Designing a nanobody against a carrier domain from Vallitalea guaymasensis

A protein surface that mixes oily and charged side chains poses a chemical problem. Covering the nonpolar groups releases water and can favor binding, but burying a charge is costly unless it finds a partner. The site considered here, formed by helices and loops of a carrier domain-containing protein from Vallitalea guaymasensis, presented such a mixture.

The target sequence was: MTDNNIKEQIVNLINTVKGINLKEEDYDEHLFSSKIDLSPRDLVYVFLKIEELFKTKIPEENIINEDFITINKITEIVSSVR

The binder, a nanobody of 119 residues, started as: QVQLQESGGGLVQAGGSLRLSCAASGSTSGILVTGWYRQAPGKLRELVAAILFFGLKIYADSVKGRFTISRDNAKNTVYLQMNSLKAEDTAVYYCNAFVILGGDPSDYWGQGTQVTVSS

Folding the sequences together gives this model.
């Protein structure tokens, strides 16, 4: 699965969760910024759906605060653990 | 099913430090988010910091660089280290645990602990 396909699925998931339409300029935006405004619960839902969609388990120690906070960073993590 | 007990609040001089503790008991294996919220008189309850089950830490902009959330899984306890306290940090601080059990989301709240910052 390519990084672009992975990214598209993550974007679609977040768009669905928040009812928004993210654009490419948003892919480095902090998910908790006022522009995207995910809550902690939203991110837990997103995390769990990512594990389901990509049939993977992301160990807690493989995620650091700075790395699971933008669409591009999440895409990198998923690509690395697929 | 989850009980939360806060401790560590009190009166402190501006510029000082406090460490809040939130001890969880009961069915704690299902906790997905543990966090600290605060409510000042006449204001809405606001998120201060949270730690997600996969280790991500989240901070409100007003506390970044001053507050640190941490977790001790062996004790089922989450801490909030509050440094460089300001009068605006005065509030009741509530511990929250977000759980999904049997597909149903639930929030559990502590009774709150008062933090008062004097100048």
């Amino acid at each position: 699965m390519t990084d672009n396909n992975i990214k598209e699925q993550i974007v679609n998931l977040i768009n669905t969760v928040k009812g928004i339409n993210l654009k490419e300029e948003d892919y480095d935006e902090h998910l908790f910024s006022s522009k995207i405004d995910l809550s902690p619960r939203d991110l837990v839902y997103v995390f769990l759906k990512i594990e389901e969609l990509f049939k993977t388990k992301i160990p807690e120690e493989n995620i650091i605060n700075e790395d699971f906070i933008t669409i591009n960073k999440i895409t990198e993590i998923v690509s690395s653990v697929r | 099913q989850v009980q939360l007990q806060e401790s560590g609040g009190g009166l402190v001089q501006a510029g000082g430090s406090l460490r809040l503790s939130c001890a969880a008991s009961g069915s704690t294996s299902g906790i997905l988010v543990t966090g600290w919220y605060r409510q000042a008189p006449g204001k809405l309850r606001e998120l201060v910091a949270a730690i997600l089950f996969f280790g991500l830490k989240i901070y409100a902009d007003s506390v970044k660089g001053r507050f640190t959330i941490s977790r001790d899984n062996a004790k089922n306890t989450v801490y909030l280290q509050m440094n460089s306290l300001k009068a605006e940090d005065t509030a009741v601080y509530y511990c929250n645990a977000f759980v999904i059990l049997g597909g149903d989301p639930s929030d559990y709240w502590g009774q709150g602990t008062q933090v008062t910052v004097s100048s």

All structures and binding outcomes described here were predicted by computation, and none was measured. Residues are numbered sequentially along each chain, not by an antibody scheme, and CDR1, CDR2 and CDR3 are the binder's variable loops. The starting design, which could not be placed reliably on the target, served as the first running best.

Variant 1. K57T with G103E vs. the running best: equivalent in predicted binding. The substitutions removed a positive charge from CDR2 and added a negative one to CDR3. The binder's position was uncertain both before and after, so there were no contacts to interpret. Neither substitution was kept.

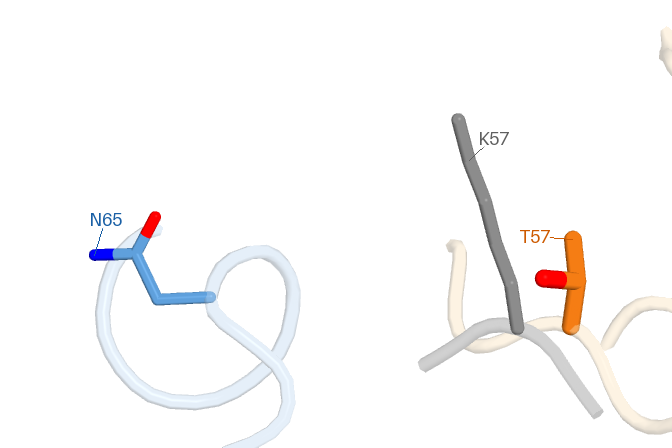
K57T is shown near target Asn65, with the old side chain in gray, the new one in orange and the target in blue. The close-ups each come from a single predicted structure, whose polar contacts are dashed; the text goes by what most predictions agree on, which may be fewer bonds.

Variant 2. Under L56F and F98Y, the predicted affinity of the binder did not move appreciably. A defined pose did emerge, with Phe56 in CDR2 lying against target Phe32, Leu43, Glu66 and Ile69, and Tyr98 in CDR3 against target Arg41. Plausible contacts were thus no guarantee of a better design, and the start remained the running best.

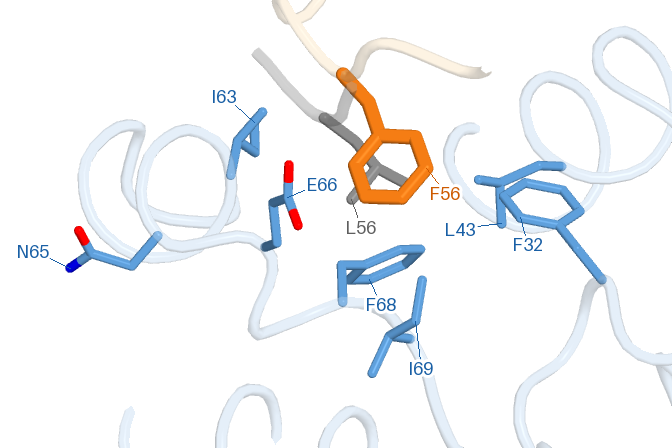
L56F is shown among target residues including Phe32, Leu43, Glu66 and Ile69.

Variant 3. Introducing V33L and G103D gave no real shift in modelled binding. This variant also took up a defined position, in which Leu33 in CDR1 touched target Pro40 and Val44, while Asp103 in CDR3 found no lasting partner. The pair was set aside.

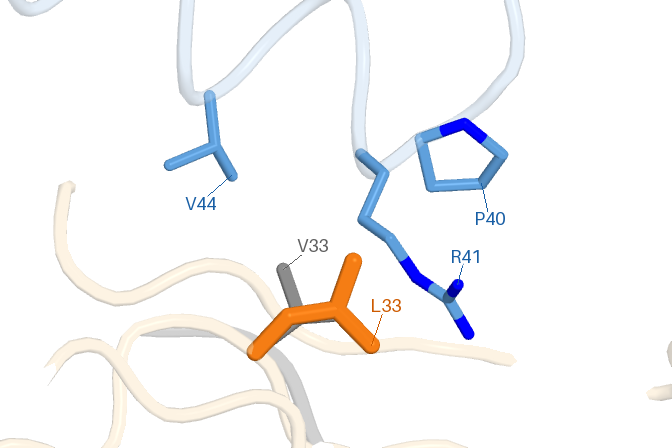
V33L is shown with target Pro40, Arg41 and Val44.

Variant 4. G55D vs. the running best: predicted to be about equal. A flexible glycine in CDR2 became an acidic residue, but the binder's placement stayed unresolved and offered no structural explanation. Gly55 was retained.

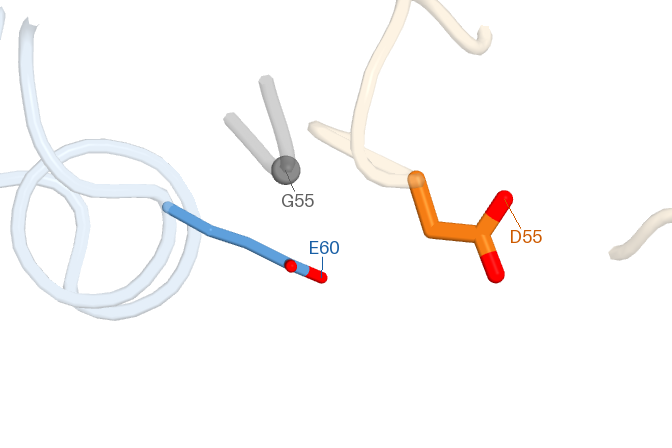
G55D is shown with target Glu60.

Variant 5. Under F98Q and D107W, computed affinity moved downward. CDR3 exchanged an aromatic ring for an amide at one position and a carboxylate for a bulky indole at another. With no trustworthy pose for either design, the loss could not be traced to a contact or to one substitution. Both were dropped.

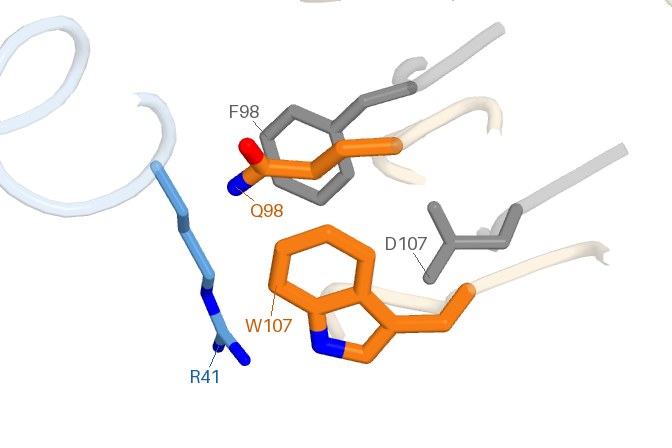
F98Q and D107W are shown with target Arg41.

Variant 6. Introducing L32H and F53Y gave an improvement in predicted binding. The previously unplaced binder now settled against a target helix. His32 in CDR1 rested on target Val44 and Leu48. Tyr53 in CDR2 lay across target Val44, Phe47, Leu48 and Glu51, forming hydrogen bonds to Glu51 and the backbone of Leu48. Tyrosine keeps phenylalanine's ring and adds a hydroxyl, which probably suited this boundary between nonpolar and charged surface, although the credit could not be divided between the substitutions. Both were carried forward in the new running best.

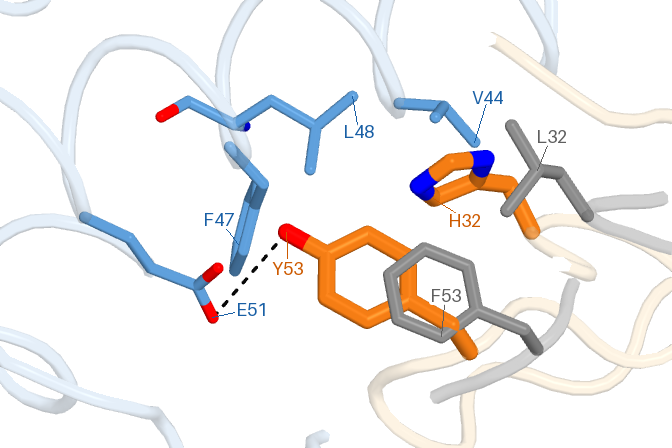
F53Y and L32H are shown with target Val44, Phe47, Leu48 and Glu51.

Variant 7. F54Y vs. the running best: weaker in the prediction. Phe54 in CDR2 had packed against target Leu43 and Phe47, and with tyrosine there the pose became unreliable. These neighbors have purely hydrocarbon side chains, so the added hydroxyl may have been crowded or left without a hydrogen-bond partner. Phe54 stayed.

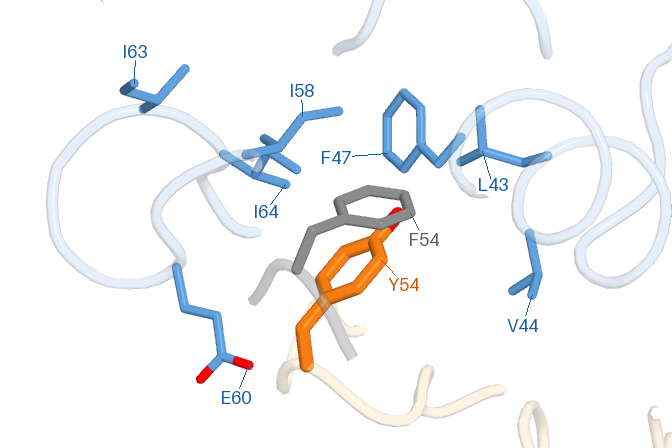
F54Y is shown among target residues including Leu43, Val44, Phe47 and Ile63.

Variant 8. Under F54L and K57Y, both in CDR2, expected affinity fell sharply. Beforehand, Phe54 had engaged target Leu43 and Phe47, whereas Lys57 had only grazed target Glu66. Afterward, the binder had no dependable placement. Loss of the ring at position 54 seemed the likelier cause, but a penalty from Tyr57 could not be excluded. Neither was kept.

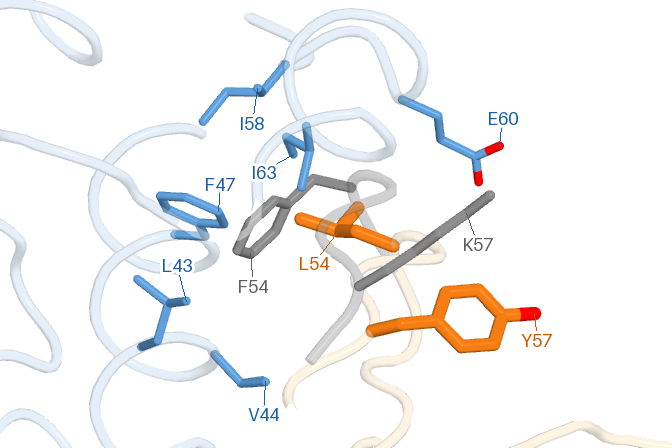
F54L and K57Y are shown with target residues including Leu43, Phe47, Glu60 and Ile63.

Variant 9. Introducing G55N produced essentially no shift in predicted binding. Gly55 in CDR2 had brushed target Glu60, and asparagine made fuller contact with it. Any benefit may have been offset by the cost of removing water from polar groups. The running best was unchanged.

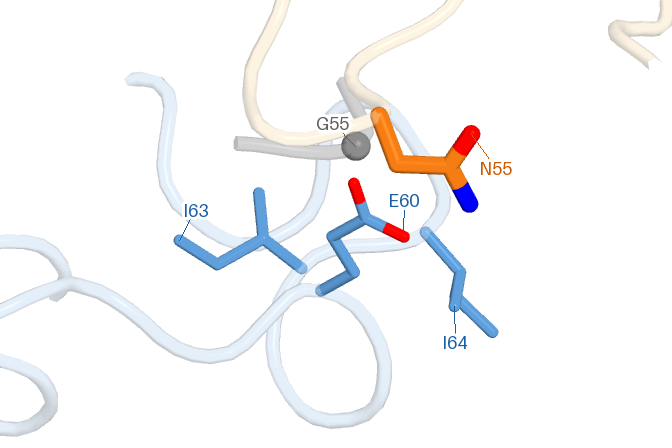
G55N is shown with target Glu60, Ile63 and Ile64.

Variant 10. V33I vs. the running best: stronger, as modelled. Val33 in CDR1 had reached only target Val44, while isoleucine also reached Pro40 and Arg41. One extra carbon apparently filled space at the interface while preserving valine's branching near the backbone. Leucine had brought no gain in variant 3, but its different background and accompanying substitution prevented a clean comparison. Ile33 joined the running best.

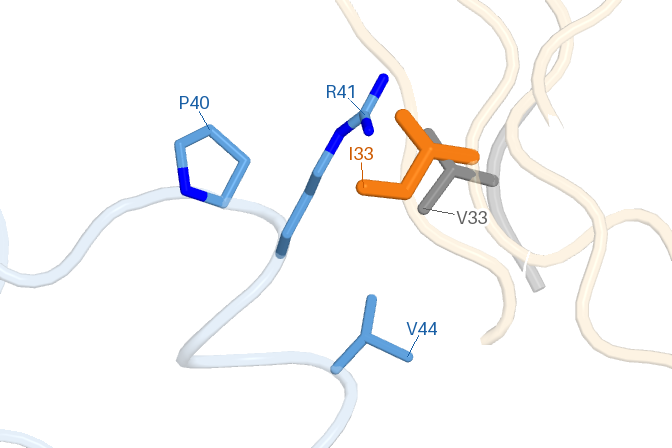
V33I is shown with target Pro40, Arg41 and Val44.

Variant 11. Under Y53N and G55V, the binder's predicted affinity dropped steeply. Tyr53 had covered target Val44, Phe47 and Leu48 and hydrogen-bonded to Glu51, while Gly55 had lightly touched target Glu60 and Ile63. No credible pose survived. Asparagine was probably too short to replace the ring, and valine may also have strained CDR2. Both substitutions were discarded.

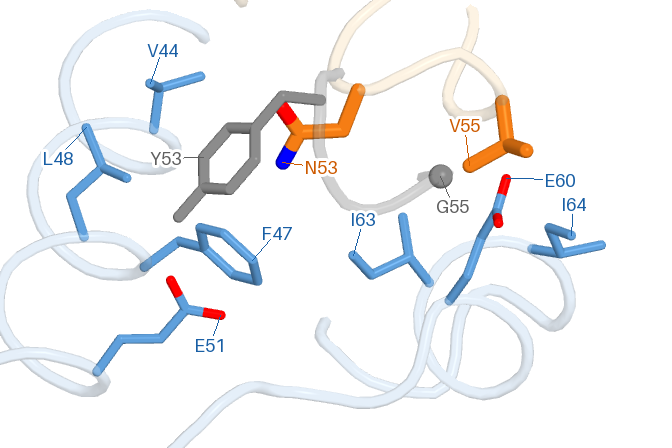
Y53N and G55V are shown with target residues including Val44, Phe47, Leu48, Glu51 and Glu60.

Variant 12. Introducing Y59D and F98Y left computed binding about where it was. Tyr59 in CDR2 had made only glancing contact with target Glu66, so little seemed to be lost when Asp59 made no steady contact. In CDR3, Tyr98 leaned on target Arg41 as Phe98 had. The pair was not adopted.

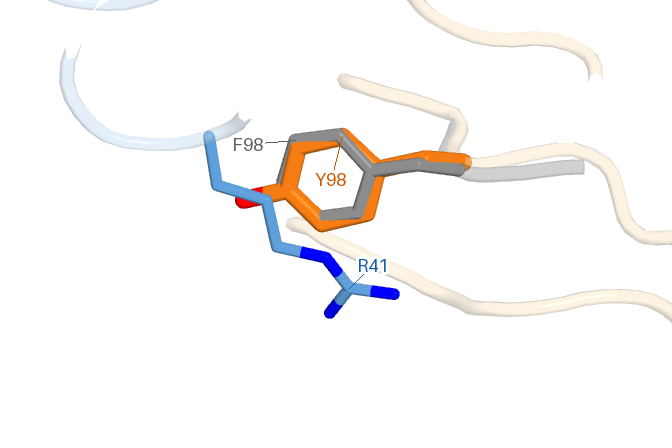
F98Y is shown with target Arg41.

Variant 13. L56N vs. the running best: predicted to be much weaker. Leu56 in CDR2 had nestled against target Phe32 and Ile63, and with asparagine the binder could no longer be placed with confidence. Since the two side chains are of broadly similar size, this single substitution pointed to a need for nonpolar character here. It was rejected.

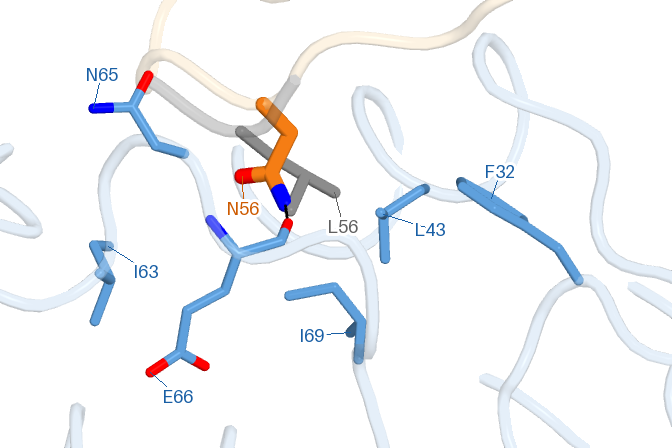
L56N is shown among target residues including Phe32, Leu43, Ile63 and Ile69.

Variant 14. Under F98Y alone, modelled affinity held roughly steady. Either ring lay against target Arg41, and the hydroxyl gained no new partner. In agreement with variant 12, this CDR3 position appeared indifferent to the extra polar group. The substitution was not kept.

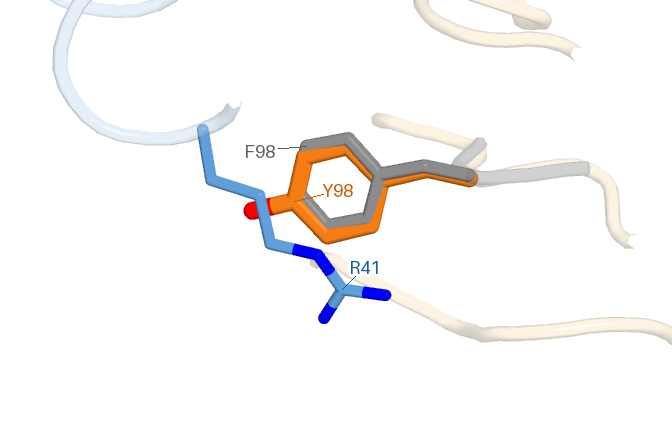
F98Y is shown beside target Arg41.

Variant 15. Introducing Y53G gave a large decline in predicted binding. Tyrosine's packing on target Val44, Phe47 and Leu48 disappeared along with its hydrogen bond to Glu51, and Gly53 merely skimmed target Glu60. Binder Phe54 picked up contacts with target Val44 and Phe68, suggesting a rearrangement that failed to compensate. This variant isolated the importance of Tyr53, which was retained, though glycine's flexibility may have added to the loss.

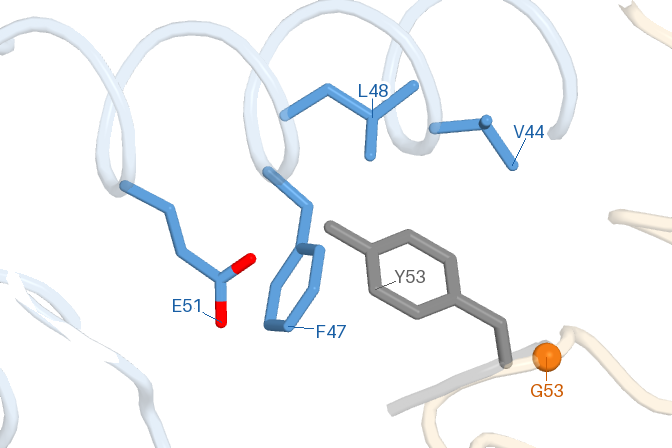
Y53G is shown with target Val44, Phe47, Leu48 and Glu51.

Variant 16. L56F with F98W vs. the running best: stronger in predicted binding. Phe56 kept leucine's contacts with target Phe32 and Ile63 and extended along the target loop to Glu66, Asp67, Phe68 and Ile69. Trp98 stayed against target Arg41 and added Val44 and Tyr45, while binder Ile100 also came to rest on Tyr45. The larger side chains plausibly buried more surface. Neither was tested alone, and L56F had brought no gain alongside F98Y in variant 2, so the benefit may have depended on tryptophan or on the substitutions adopted since. Both entered the running best.

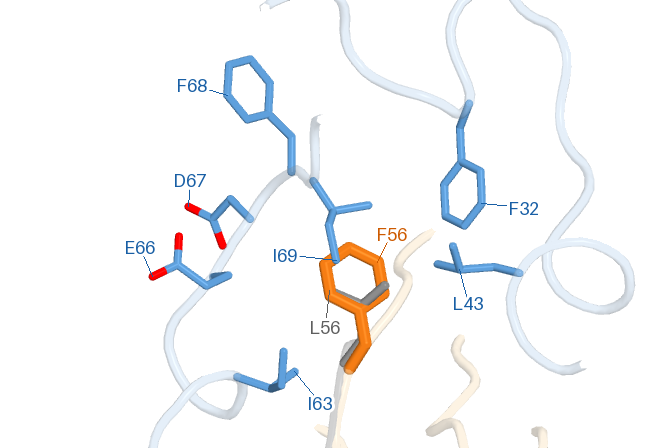
L56F is shown with target Phe32, Leu43, Ile63 and the stretch from Glu66 to Ile69.

Variant 17. Under F54M and D107Q, computed affinity moved downward. Met54 preserved phenylalanine's contacts with target Leu43, Phe47 and Ile63 and even added Val44. In CDR3, however, Asp107 had formed a salt bridge with target Arg41, and neutral Gln107 had no stable partner. Binder Trp98 also lost target Val44 and Tyr45, and binder Ile100 lost Tyr45. The salt bridge may have held CDR3 in place, although methionine could have shared the blame. Neither substitution was kept.

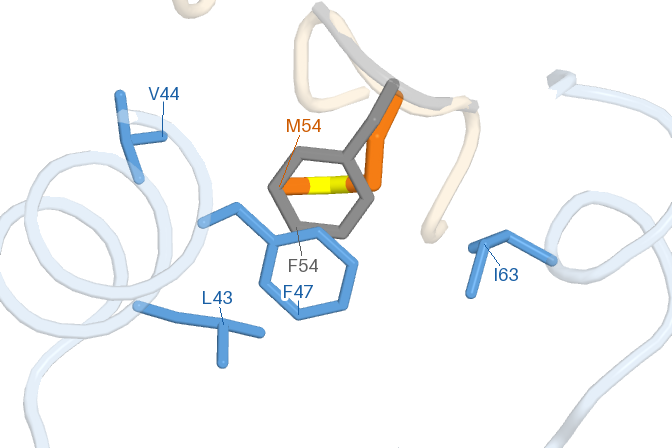
F54M is shown with target Leu43, Val44, Phe47 and Ile63.

The best design overall was variant 16, carrying L32H, V33I, F53Y, L56F and F98W. It was predicted to bind far better than the start, with moderate confidence in the modelled interface.

Its sequence was: QVQLQESGGGLVQAGGSLRLSCAASGSTSGIHITGWYRQAPGKLRELVAAILYFGFKIYADSVKGRFTISRDNAKNTVYLQMNSLKAEDTAVYYCNAWVILGGDPSDYWGQGTQVTVSS

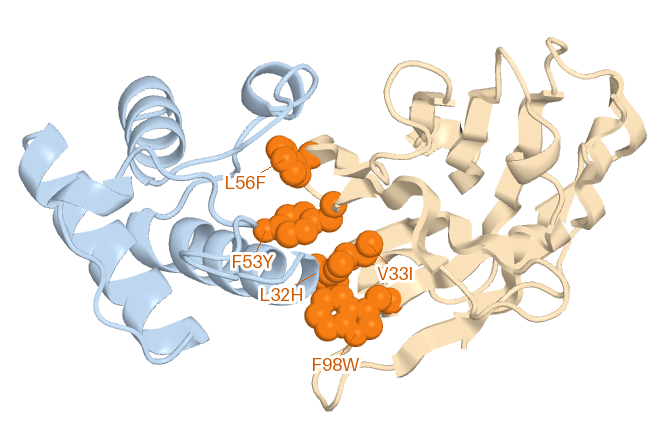
The final complex is shown with the target in pale blue, the binder in pale orange and the side chains that differ from the start as orange spheres.

The predictions favored an interface built around three aromatic residues in CDR2. Binder position 53 was best served by tyrosine, with its ring on the target helix and a hydrogen bond to target Glu51. Position 54 favored phenylalanine against target Leu43, Phe47 and Ile63. Position 56 called for a nonpolar side chain near target Phe32 and Ile63, with phenylalanine in the best design. Binder Leu52 and Ile58 added packing, and framework Arg71 formed a salt bridge with target Glu60, but these three were never varied.

Around that core, the predictions favored isoleucine at binder position 33, over target Pro40, Arg41 and Val44. On the evidence of paired substitutions only, they also favored binder His32 by target Leu48, binder Trp98 reaching from target Arg41 to Tyr45, and an acidic residue at 107 opposite target Arg41. Changes tried at binder positions 59 and 103 showed no benefit. The changes to avoid, as modelled, were removing the ring at 53, adding a hydroxyl at 54 and placing a polar amide at 56, and, less certainly, replacing Phe54 with an aliphatic chain or neutralizing Asp107.